# Designing a minibinder against the helical face of phosphatase Stp

How can a small protein cover a surface where hydrocarbon and charge lie side by side? This site on the Bacillota serine/threonine phosphatase Stp mixes valine, leucine and phenylalanine with charged and polar residues, which are costly to pull out of water without a partner.

Target sequence: MQAEALSHTGLVRPGNEDYFILDVERGLLAVADGMGGHQAGEVASQLALRALADKLFNGPEGEPLPRLLAAAAFANEVVYRSSLSSQEREGMGTTMTAVWVTGSRAYLTHIGDSRAYLFRDGQLQVLTDDHSYVGELVRRGGLTAEEARLHPRRNILTRALGTEVRVEIDSRELELKTGDRLLLCTDGLYEVIPDAELASILGENLSLAATARKLLDLALERGGPDNITVVLGLYD

Starting binder, 74 residues: RREELEEFKEANADFFEEIDDSHLKILILMFLAQIVDDPNEALEIYDSFDFSGATKDNFDDVAEELMEEFGLDN

Modelled complex:
């Protein structure tokens, strides 16, 4: 597997509360979009992904998806406990979208409104459901995807890691094929670049590094209103 | 900082008892995130320190050694 990542504060926000993992040797790709004042969002996203990786790789062996889910639960416990340490951290949390590639399979855990996509045979497929107010409406047929992308309340989350002692974490697995590309991103990318455009750019004959650069540069051209994080994997 | 370490341990006593020695470094990262103002600096300290040999029995010594090495004790 090959992978590339870029993360940028954007042009409006005072700091970058996104975090990512790019661990090609062990096959872990992840993004997190932190939230909370007084740098609590940075703490939340960083703790979440560091705890996830530590539990996954230094914890008990076993079946991949249960291991990844256990690692995600540990990350939730770590962030939740850290949120109780001061009033400034009260209510902090993060999105977390992680893909663990082992052998020819990918295992995914997801909470919040960051996203993972599969690009295969010229087609882009979203692998995650947005845990947001507008995401619920799209799933119930109350909004189209384009209406949700432009909605004034598009940033209201219904689930986030570290906000409660236990949270519901989505999971799935899929078989990979040679040439598959994985895109993990925070909302700073997909809020300004519709899925059809993401598919078009991924369908260009560019390297991973050039693709990641093009996606980031396009989001910045469109105002960079939020933190922007892109992680690309190529299964080879 | 020793007082803050004791408060941290008290607040997380059940978590400390529940986790394995192999994950104690995450407890120390949680503590660093409380006492170091810049989250990026907390990560740099965490990444620079050697946690090999950390156990529940020597946790206090490990945390104190880290604080002394990075000028966090007072």
């Amino acid at each position: 597997m090959q992978a590339e990542a870029l993360s940028h504060t954007g042009l409006v926000r005072p700091g970058n509360e996104d975090y990512f993992i790019l661990d090609v040797e062990r096959g872990l790709l992840a993004v997190a979009d932190g939230m909370g004042g007084h740098q609590a969002g940075e703490v939340a996203s960083q703790l979440a992904l560091r705890a996830l990786a530590d539990k996954l790789f230094n914890g008990p062996e076993g079946e991949p998806l249960p291991r990844l889910l256990a690692a995600a639960a540990f990350a939730n416990e770590v962030v939740y406990r850290s949120s109780l340490s001061s009033q400034e951290r009260e209510g902090m949390g993060t999105t977390m979208t992680a893909v663990w590639v082992t052998g020819s399979r990918a295992y995914l855990t997801h909470i919040g409104d960051s996203r993972a996509y599969l690009f295969r045979d010229g087609q882009l497929q979203v692998l995650t459901d947005d845990h947001s107010y507008v995401g619920e409406l799209v799933r119930r047929g109350g909004l189209t995807a384009e209406e949700a992308r432009l909605h004034p309340r598009r940033n209201i989350l219904t689930r986030a890691l570290g906000t409660e002692v236990r949270v519901e974490i989505d999971s799935r697995e899929l078989e990979l094929k040679t040439g598959d590309r994985l895109l993990l991103c925070t909302d700073g990318l997909y809020e300004v670049i519709p899925d059809a455009e993401l598919a078009s750019i991924l369908g260009e004959n560019l390297s991973l590094a050039a693709t990641a650069r093009k996606l980031l540069d396009l989001a910045l051209e469109r105002g960079g209103p939020d933190n922007i994080t892109v992680v690309l994997g190529l299964y080879d | 900082r020793r007082e803050e370490l004791e408060e941290f341990k008290e607040a997380n006593a059940d978590f400390f008892e529940e986790i394995d020695d192999s994950h104690l470094k995450i407890l120390i990262l949680m503590f660093l995130a409380q006492i170091v103002d810049d989250p990026n600096e907390a990560l740099e300290i965490y990444d620079s320190f050697d946690f090999s040999g950390a156990t529940k029995d020597n946790f206090d010594d490990v945390a104190e050694e880290l604080m002394e090495e990075f000028g966090l004790d007072n």

Nothing here is measured in an experiment; structures and binding outcomes are all computed predictions. Each variant is made from the current lead, initially the starting binder, and compared with it.

## The central patch and its arginines

How does M30E+L43F stack up against the current lead?

Result: Far behind it in predicted binding. In the lead, binder Met30 lies against target Val78 and Arg81, and binder Leu43 against target Tyr19, Gln46 and Arg50. The variant cannot be placed reliably on the target. A charge beside valine or an oversized ring could each be responsible.

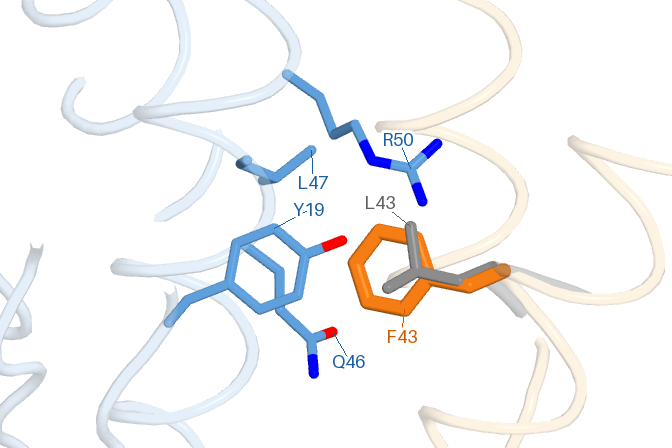
L43F overlaid on the earlier pose, with the old side chain gray, the new one orange and target Tyr19, Gln46, Leu47 and Arg50 blue. The close-ups each come from a single predicted structure, whose polar contacts are dashed; a bond that most other predictions lack is treated as absent in the text.

N12F would impair recognition of the target. True?

Result: True, predicted recognition suffers greatly. Binder Asn12 only grazes target Arg81, yet phenylalanine leaves no dependable bound structure. The lost contact is too slight to explain this, and a bulky ring may simply fit this polar edge poorly.

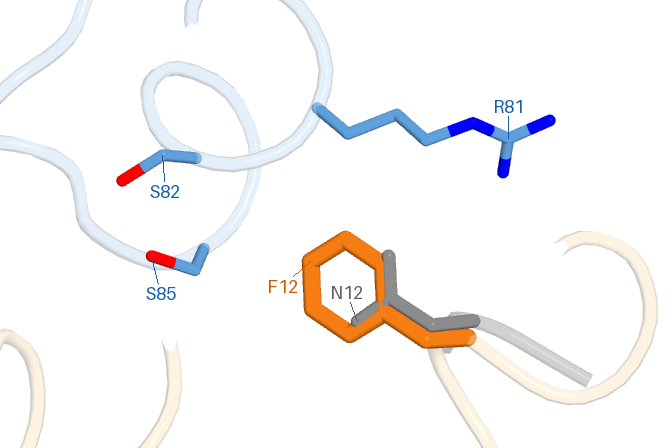
N12F beside target Arg81, Ser82 and Ser85.

What does L29S do to the binder's affinity?

Result: It sharply lowers predicted affinity. Binder Leu29 rests on target Leu47 and Arg50, whereas the serine variant has no clear docking position. Small, polar serine probably cannot cover the leucine and the arginine's hydrocarbon stem.

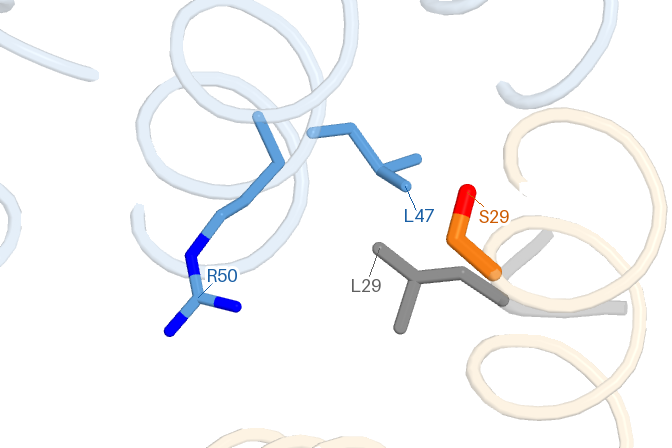
L29S overlaid on the earlier pose, with target Leu47 and Arg50.

Is D14K+M30H likely to harm binding?

Result: Yes, severe harm is predicted. The edits replace binder Asp14, which forms a salt bridge with target Arg81, and Met30, which contacts target Val78 and Arg81. No convincing complex emerges. Lysine may repel the arginine, and histidine may fit worse than flexible methionine, but their effects cannot be separated.

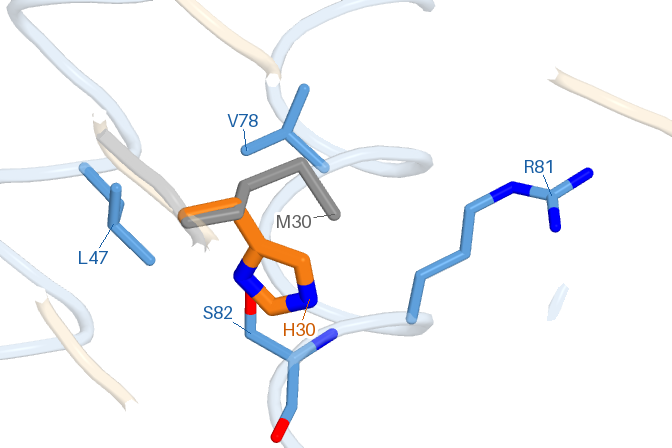
M30H overlaid on the earlier pose, with target Leu47, Val78, Arg81 and Ser82.

In the model, does F15L+Q34E tighten or loosen the complex?

Result: It loosens the modelled complex greatly. Phe15, on the binder's first helix, spans target Phe74, Glu77, Val78 and Arg81, while leucine reaches only Arg81. Binder Met30 also loses its Arg81 contact. Position 34 touches target Ser85 either way, so the missing ring is the likelier cause.

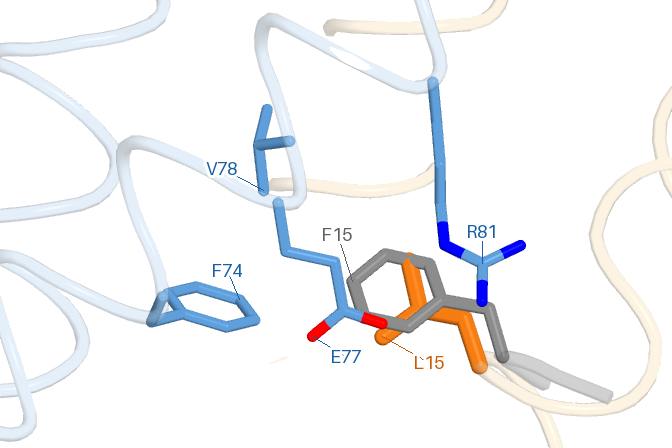
F15L with target Phe74, Glu77, Val78 and Arg81.

## The rim around target Ser85 and Arg89

Would N12Q+A33L strengthen the binder's grip?

Result: Yes, predicted binding strengthens, and this variant becomes the current lead. Binder Gln12, one carbon longer than asparagine, hydrogen-bonds to the backbone of target Arg81. On the binder's second helix, Leu33 keeps alanine's backbone hydrogen bond to target Arg89 and adds packing against Val43 and Leu47. Elsewhere, binder Glu18 pairs with target Arg81, and binder Ile19 and His23 meet target Phe74. Either edit could underlie the gain.

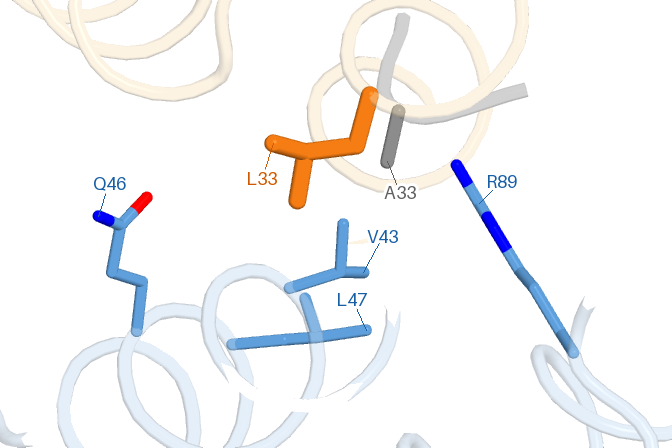
A33L with target Val43, Gln46, Leu47 and Arg89.

How does A11I+Q34E compare with the current lead?

Result: It comes out ahead in predicted binding, so both edits carry forward. Binder Ala11 has no steady contact, while isoleucine brushes target Leu84 and Ser85. Binder Gln34 only skims target Ser85 and Arg89, while glutamate settles against Ser85 and hydrogen-bonds to it. A carboxylate is a good partner for a hydroxyl, though neither edit is tested alone.

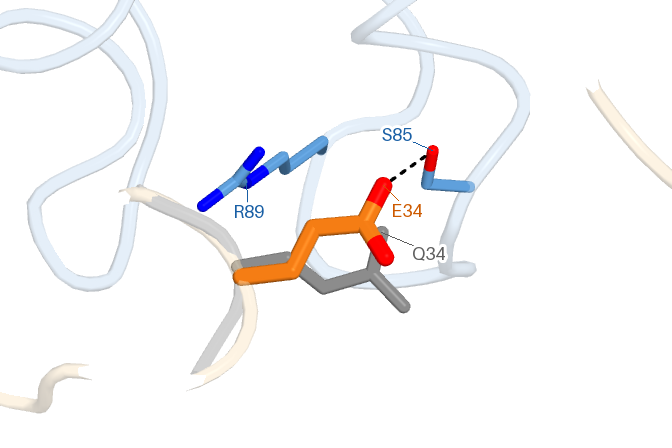
Q34E with target Ser85 and Arg89.

Q12N+L33A would impair recognition. True?

Result: Not true; predicted recognition stays about the same, and the lead is retained. The binder gives up its hydrogen bond to the target's Arg81 backbone and position 33's packing against Val43 and Leu47. Binder Asp14 regains its salt bridge with Arg81, which may compensate. With Ile11 and Glu34 present, the earlier pair of edits appears dispensable.

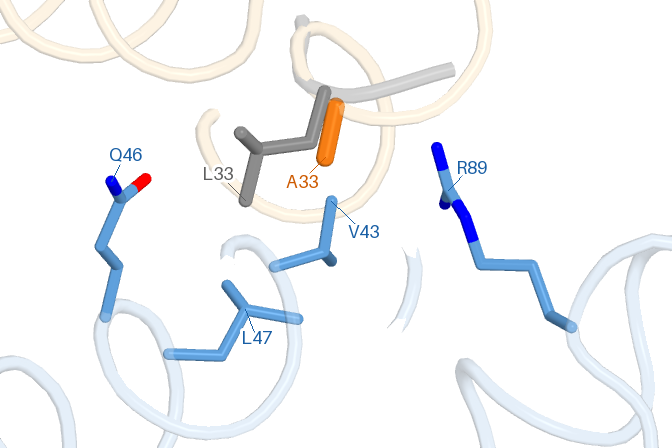
L33A with target Val43, Gln46, Leu47 and Arg89.

## From target Asp54 across to Arg81

What does E18D+H23Q do to affinity?

Result: Predicted affinity falls steeply. His23, in a binder loop, hydrogen-bonds to target Asp54 and lies against Asp54, Lys55, Asn58 and Phe74. Glutamine keeps only Phe74. The shorter binder Asp18 loses the salt bridge to target Arg81 while staying near the like-charged Glu77. Both losses plausibly matter.

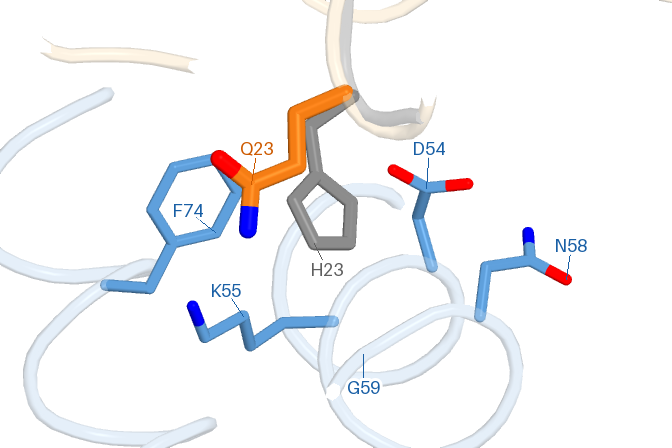
H23Q with target Asp54, Lys55, Asn58 and Phe74.

Is I26W+P39Y likely to be harmful?

Result: Yes, binding is expected to be much weaker. Binder Ile26 nestles among target Ala51, Asp54, Phe74 and Val78. Tryptophan keeps these and adds Leu47, Arg50 and a hydrogen bond to Asp54, but binder Phe15 loses target Phe74 and Val78, and binder Ile19 loses Phe74. At binder position 39, tyrosine trades target Gln39 for Val43 and Gln46. The tryptophan may gain its contacts by displacing its neighbours, although the tyrosine could share the blame.

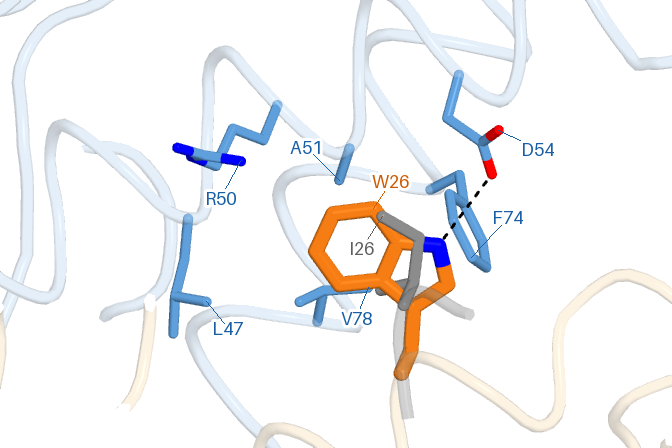
I26W with target Leu47, Arg50, Ala51, Asp54, Phe74 and Val78.

Does Q12E tighten or loosen the modelled complex?

Result: It loosens it greatly in the model. Binder residue 12 exchanges its hydrogen bond to the target's Arg81 backbone for a salt bridge with that side chain. Binder Asp14 also pairs with Arg81, while Glu18 lets go and Met30 loses target Leu47 and Ser82. The acids may be competing for one arginine.

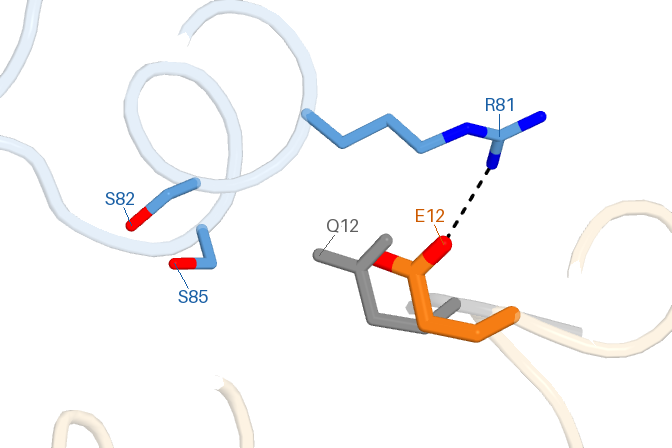
Q12E with target Arg81, Ser82 and Ser85.

Would H23Y+M30H strengthen the grip on the target?

Result: No, the predicted grip is far weaker. In the lead, binder His23 bonds to target Asp54, and binder Met30 fits among target Leu47, Val78, Arg81 and Ser82. The variant has no trustworthy placement. Both variants containing His30 fare badly, suggesting that a polar ring is unwelcome there, but each carries another edit.

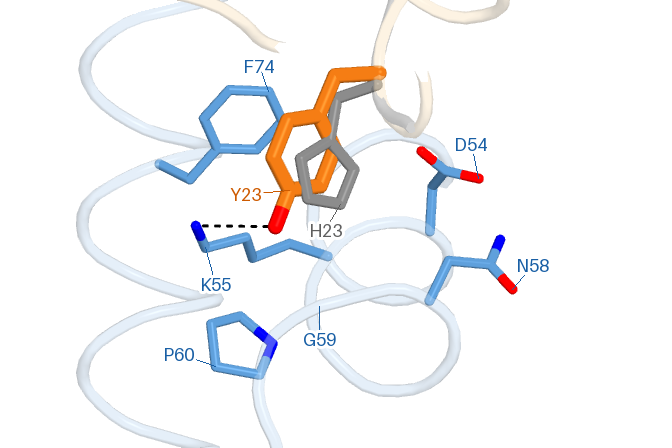
H23Y overlaid on the earlier pose, with target Asp54, Lys55, Asn58 and Phe74.

How does Q12L stack up against the current lead?

Result: Far behind in computed binding. Leucine still touches target Arg81 but cannot hydrogen-bond to its backbone. Binder Ile26 also loses target Ala51, and binder Leu43 loses target Tyr19. Asparagine lacks that bond too and can be tolerated, so the position seems to prefer a neutral, polar side chain more than any one contact.

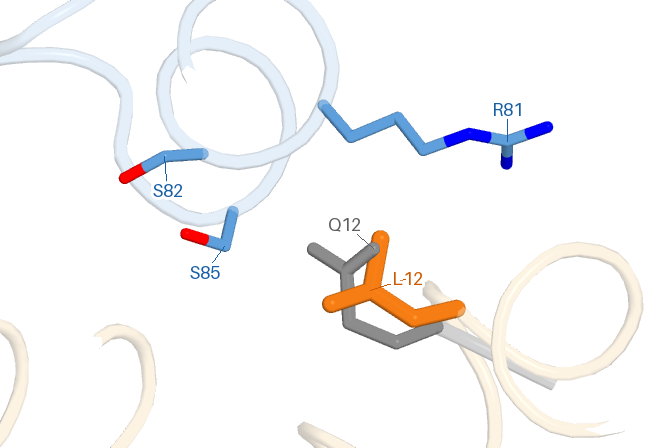
Q12L with target Arg81, Ser82 and Ser85.

## The binder's second helix and its flanks

Q12N+E34Q would impair recognition. True?

Result: True, predicted recognition declines. The edited residues lose their hydrogen bonds to target Arg81 and Ser85, and binder Asn40 loses its bond to target Gln46. Binder Asp14 replaces Glu18 as the charged partner of Arg81. Since Q12N is tolerated alongside L33A, suspicion falls on E34Q, without proof.

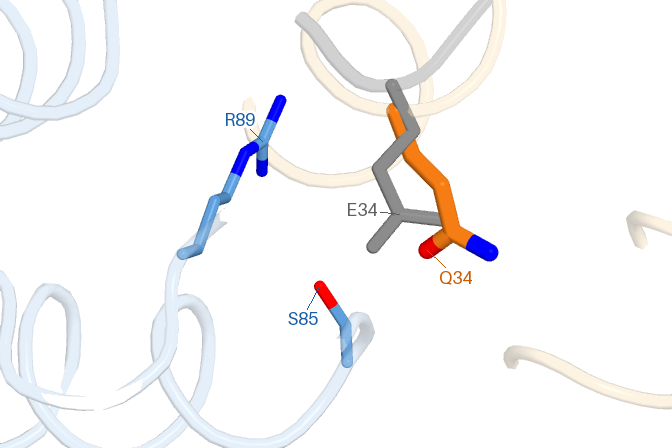
E34Q with target Ser85 and Arg89.

What does L33Y do to affinity?

Result: It raises predicted affinity, and Tyr33 joins the current lead. Tyrosine preserves leucine's packing against target Val43 and Leu47 and the backbone bond to Arg89, and adds a hydrogen bond to Gln46. A ring tipped with a hydroxyl seems well suited to a nonpolar patch with a polar border. Target Ser85 now touches binder Ile11 and hydrogen-bonds to Gln12 instead of Glu34.

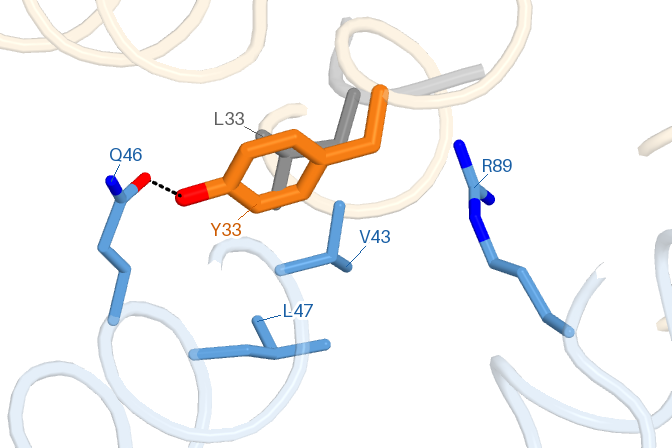
L33Y with target Val43, Gln46, Leu47 and Arg89.

Is I19L+D37E likely to harm binding?

Result: No, it is predicted to be neutral, and the lead stays unchanged. Both are conservative edits in binder loops. Leucine meets target Phe74 as isoleucine does, and either acid only grazes target Gln39. Binder Ile26 loses target Ala51 at no evident cost.

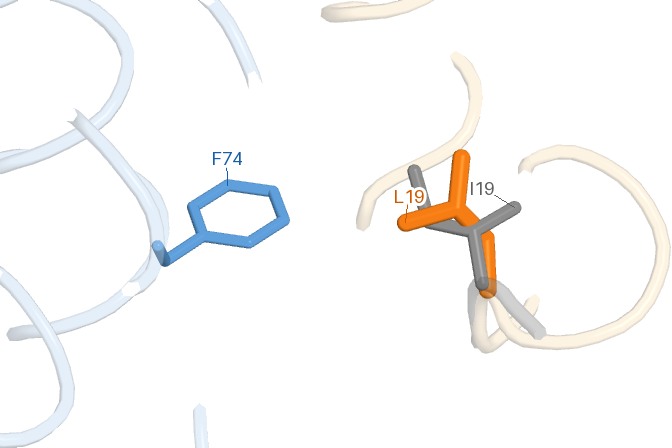
I19L beside target Phe74.

In the model, does K25Y+P39T tighten or loosen the complex?

Result: The modelled complex is much looser. Binder Lys25 forms a salt bridge with target Asp54, whereas tyrosine leans on Asp54 and hydrogen-bonds to Asn58. Pro39, on the binder's third helix, contacts target Gln39, Glu42 and Val43, whereas threonine keeps Glu42 and bonds to it and Gln46. The new hydrogen bonds may not repay the lost charge pair, proline's rigid fit, or both.

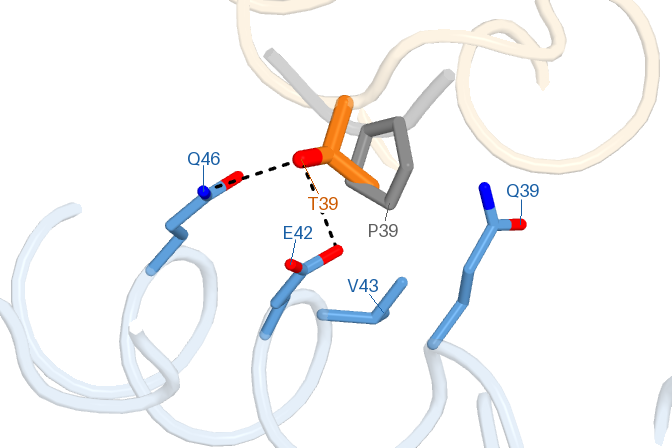
P39T with target Gln39, Glu42, Val43 and Gln46.

Would I26A+Y33W strengthen the binder's hold?

Result: No, the predicted hold weakens drastically, and no reliable bound structure remains. Alanine probably leaves a gap where binder Ile26 meets target Ala51, Asp54, Phe74 and Val78. Tryptophan is bulkier than binder Tyr33 and may not reproduce its bond to target Gln46. Either change could be responsible.

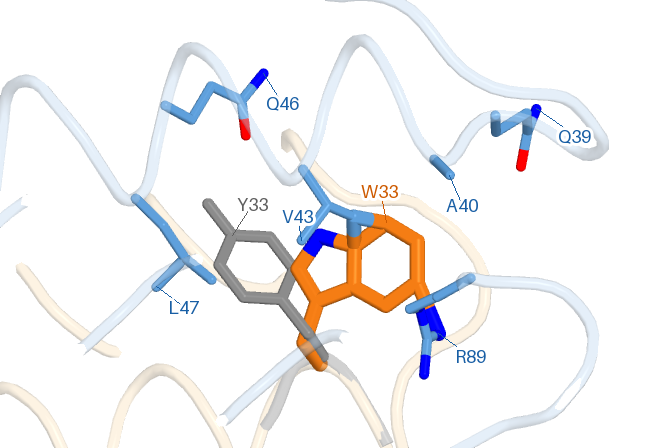
Y33W overlaid on the earlier pose, with target Val43, Gln46, Leu47 and Arg89.

## The whole interface

The best design overall is A11I+N12Q+A33Y+Q34E relative to the starting binder, and it is predicted to bind far better, with a confidently modelled interface.

Final sequence: RREELEEFKEIQADFFEEIDDSHLKILILMFLYEIVDDPNEALEIYDSFDFSGATKDNFDDVAEELMEEFGLDN

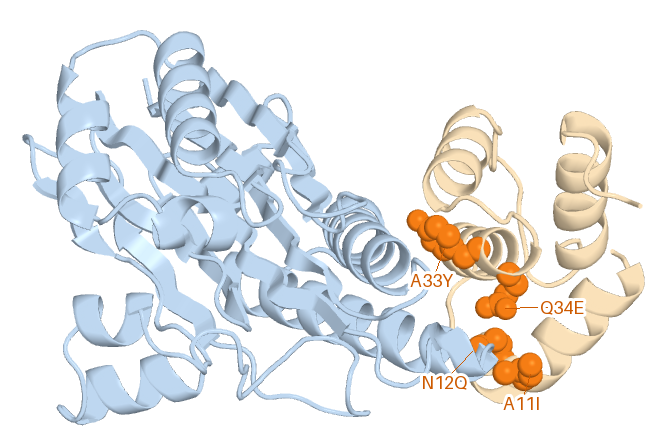
The final complex, with the target pale blue, the binder pale orange and side chains that differ from the start as orange spheres.

What does this target want from a binder?

The predictions favor a closely fitted nonpolar centre, with binder Phe15, Ile26, Leu29 and Met30 covering target Leu47, Ala51, Phe74 and Val78. Around it, they favor keeping binder His23 and Lys25 against target Asp54, Glu18 against target Arg81, and Pro39 and Leu43 along the third helix. Of these, only Leu29 is tested alone.

At the rim, they favor a neutral amide at binder position 12, tyrosine at 33 to combine packing with a hydrogen bond, and Ile11 together with Glu34 near target Ser85.

The predictions argue against nonpolar or acidic residues at position 12 and a small polar one at 29. With less certainty, because the edits come in pairs, they also discourage charged or polar residues at 30, losing the ring at 15, and large changes of size at 26. Extra contacts are no guarantee of better predicted binding when they come at the expense of existing ones.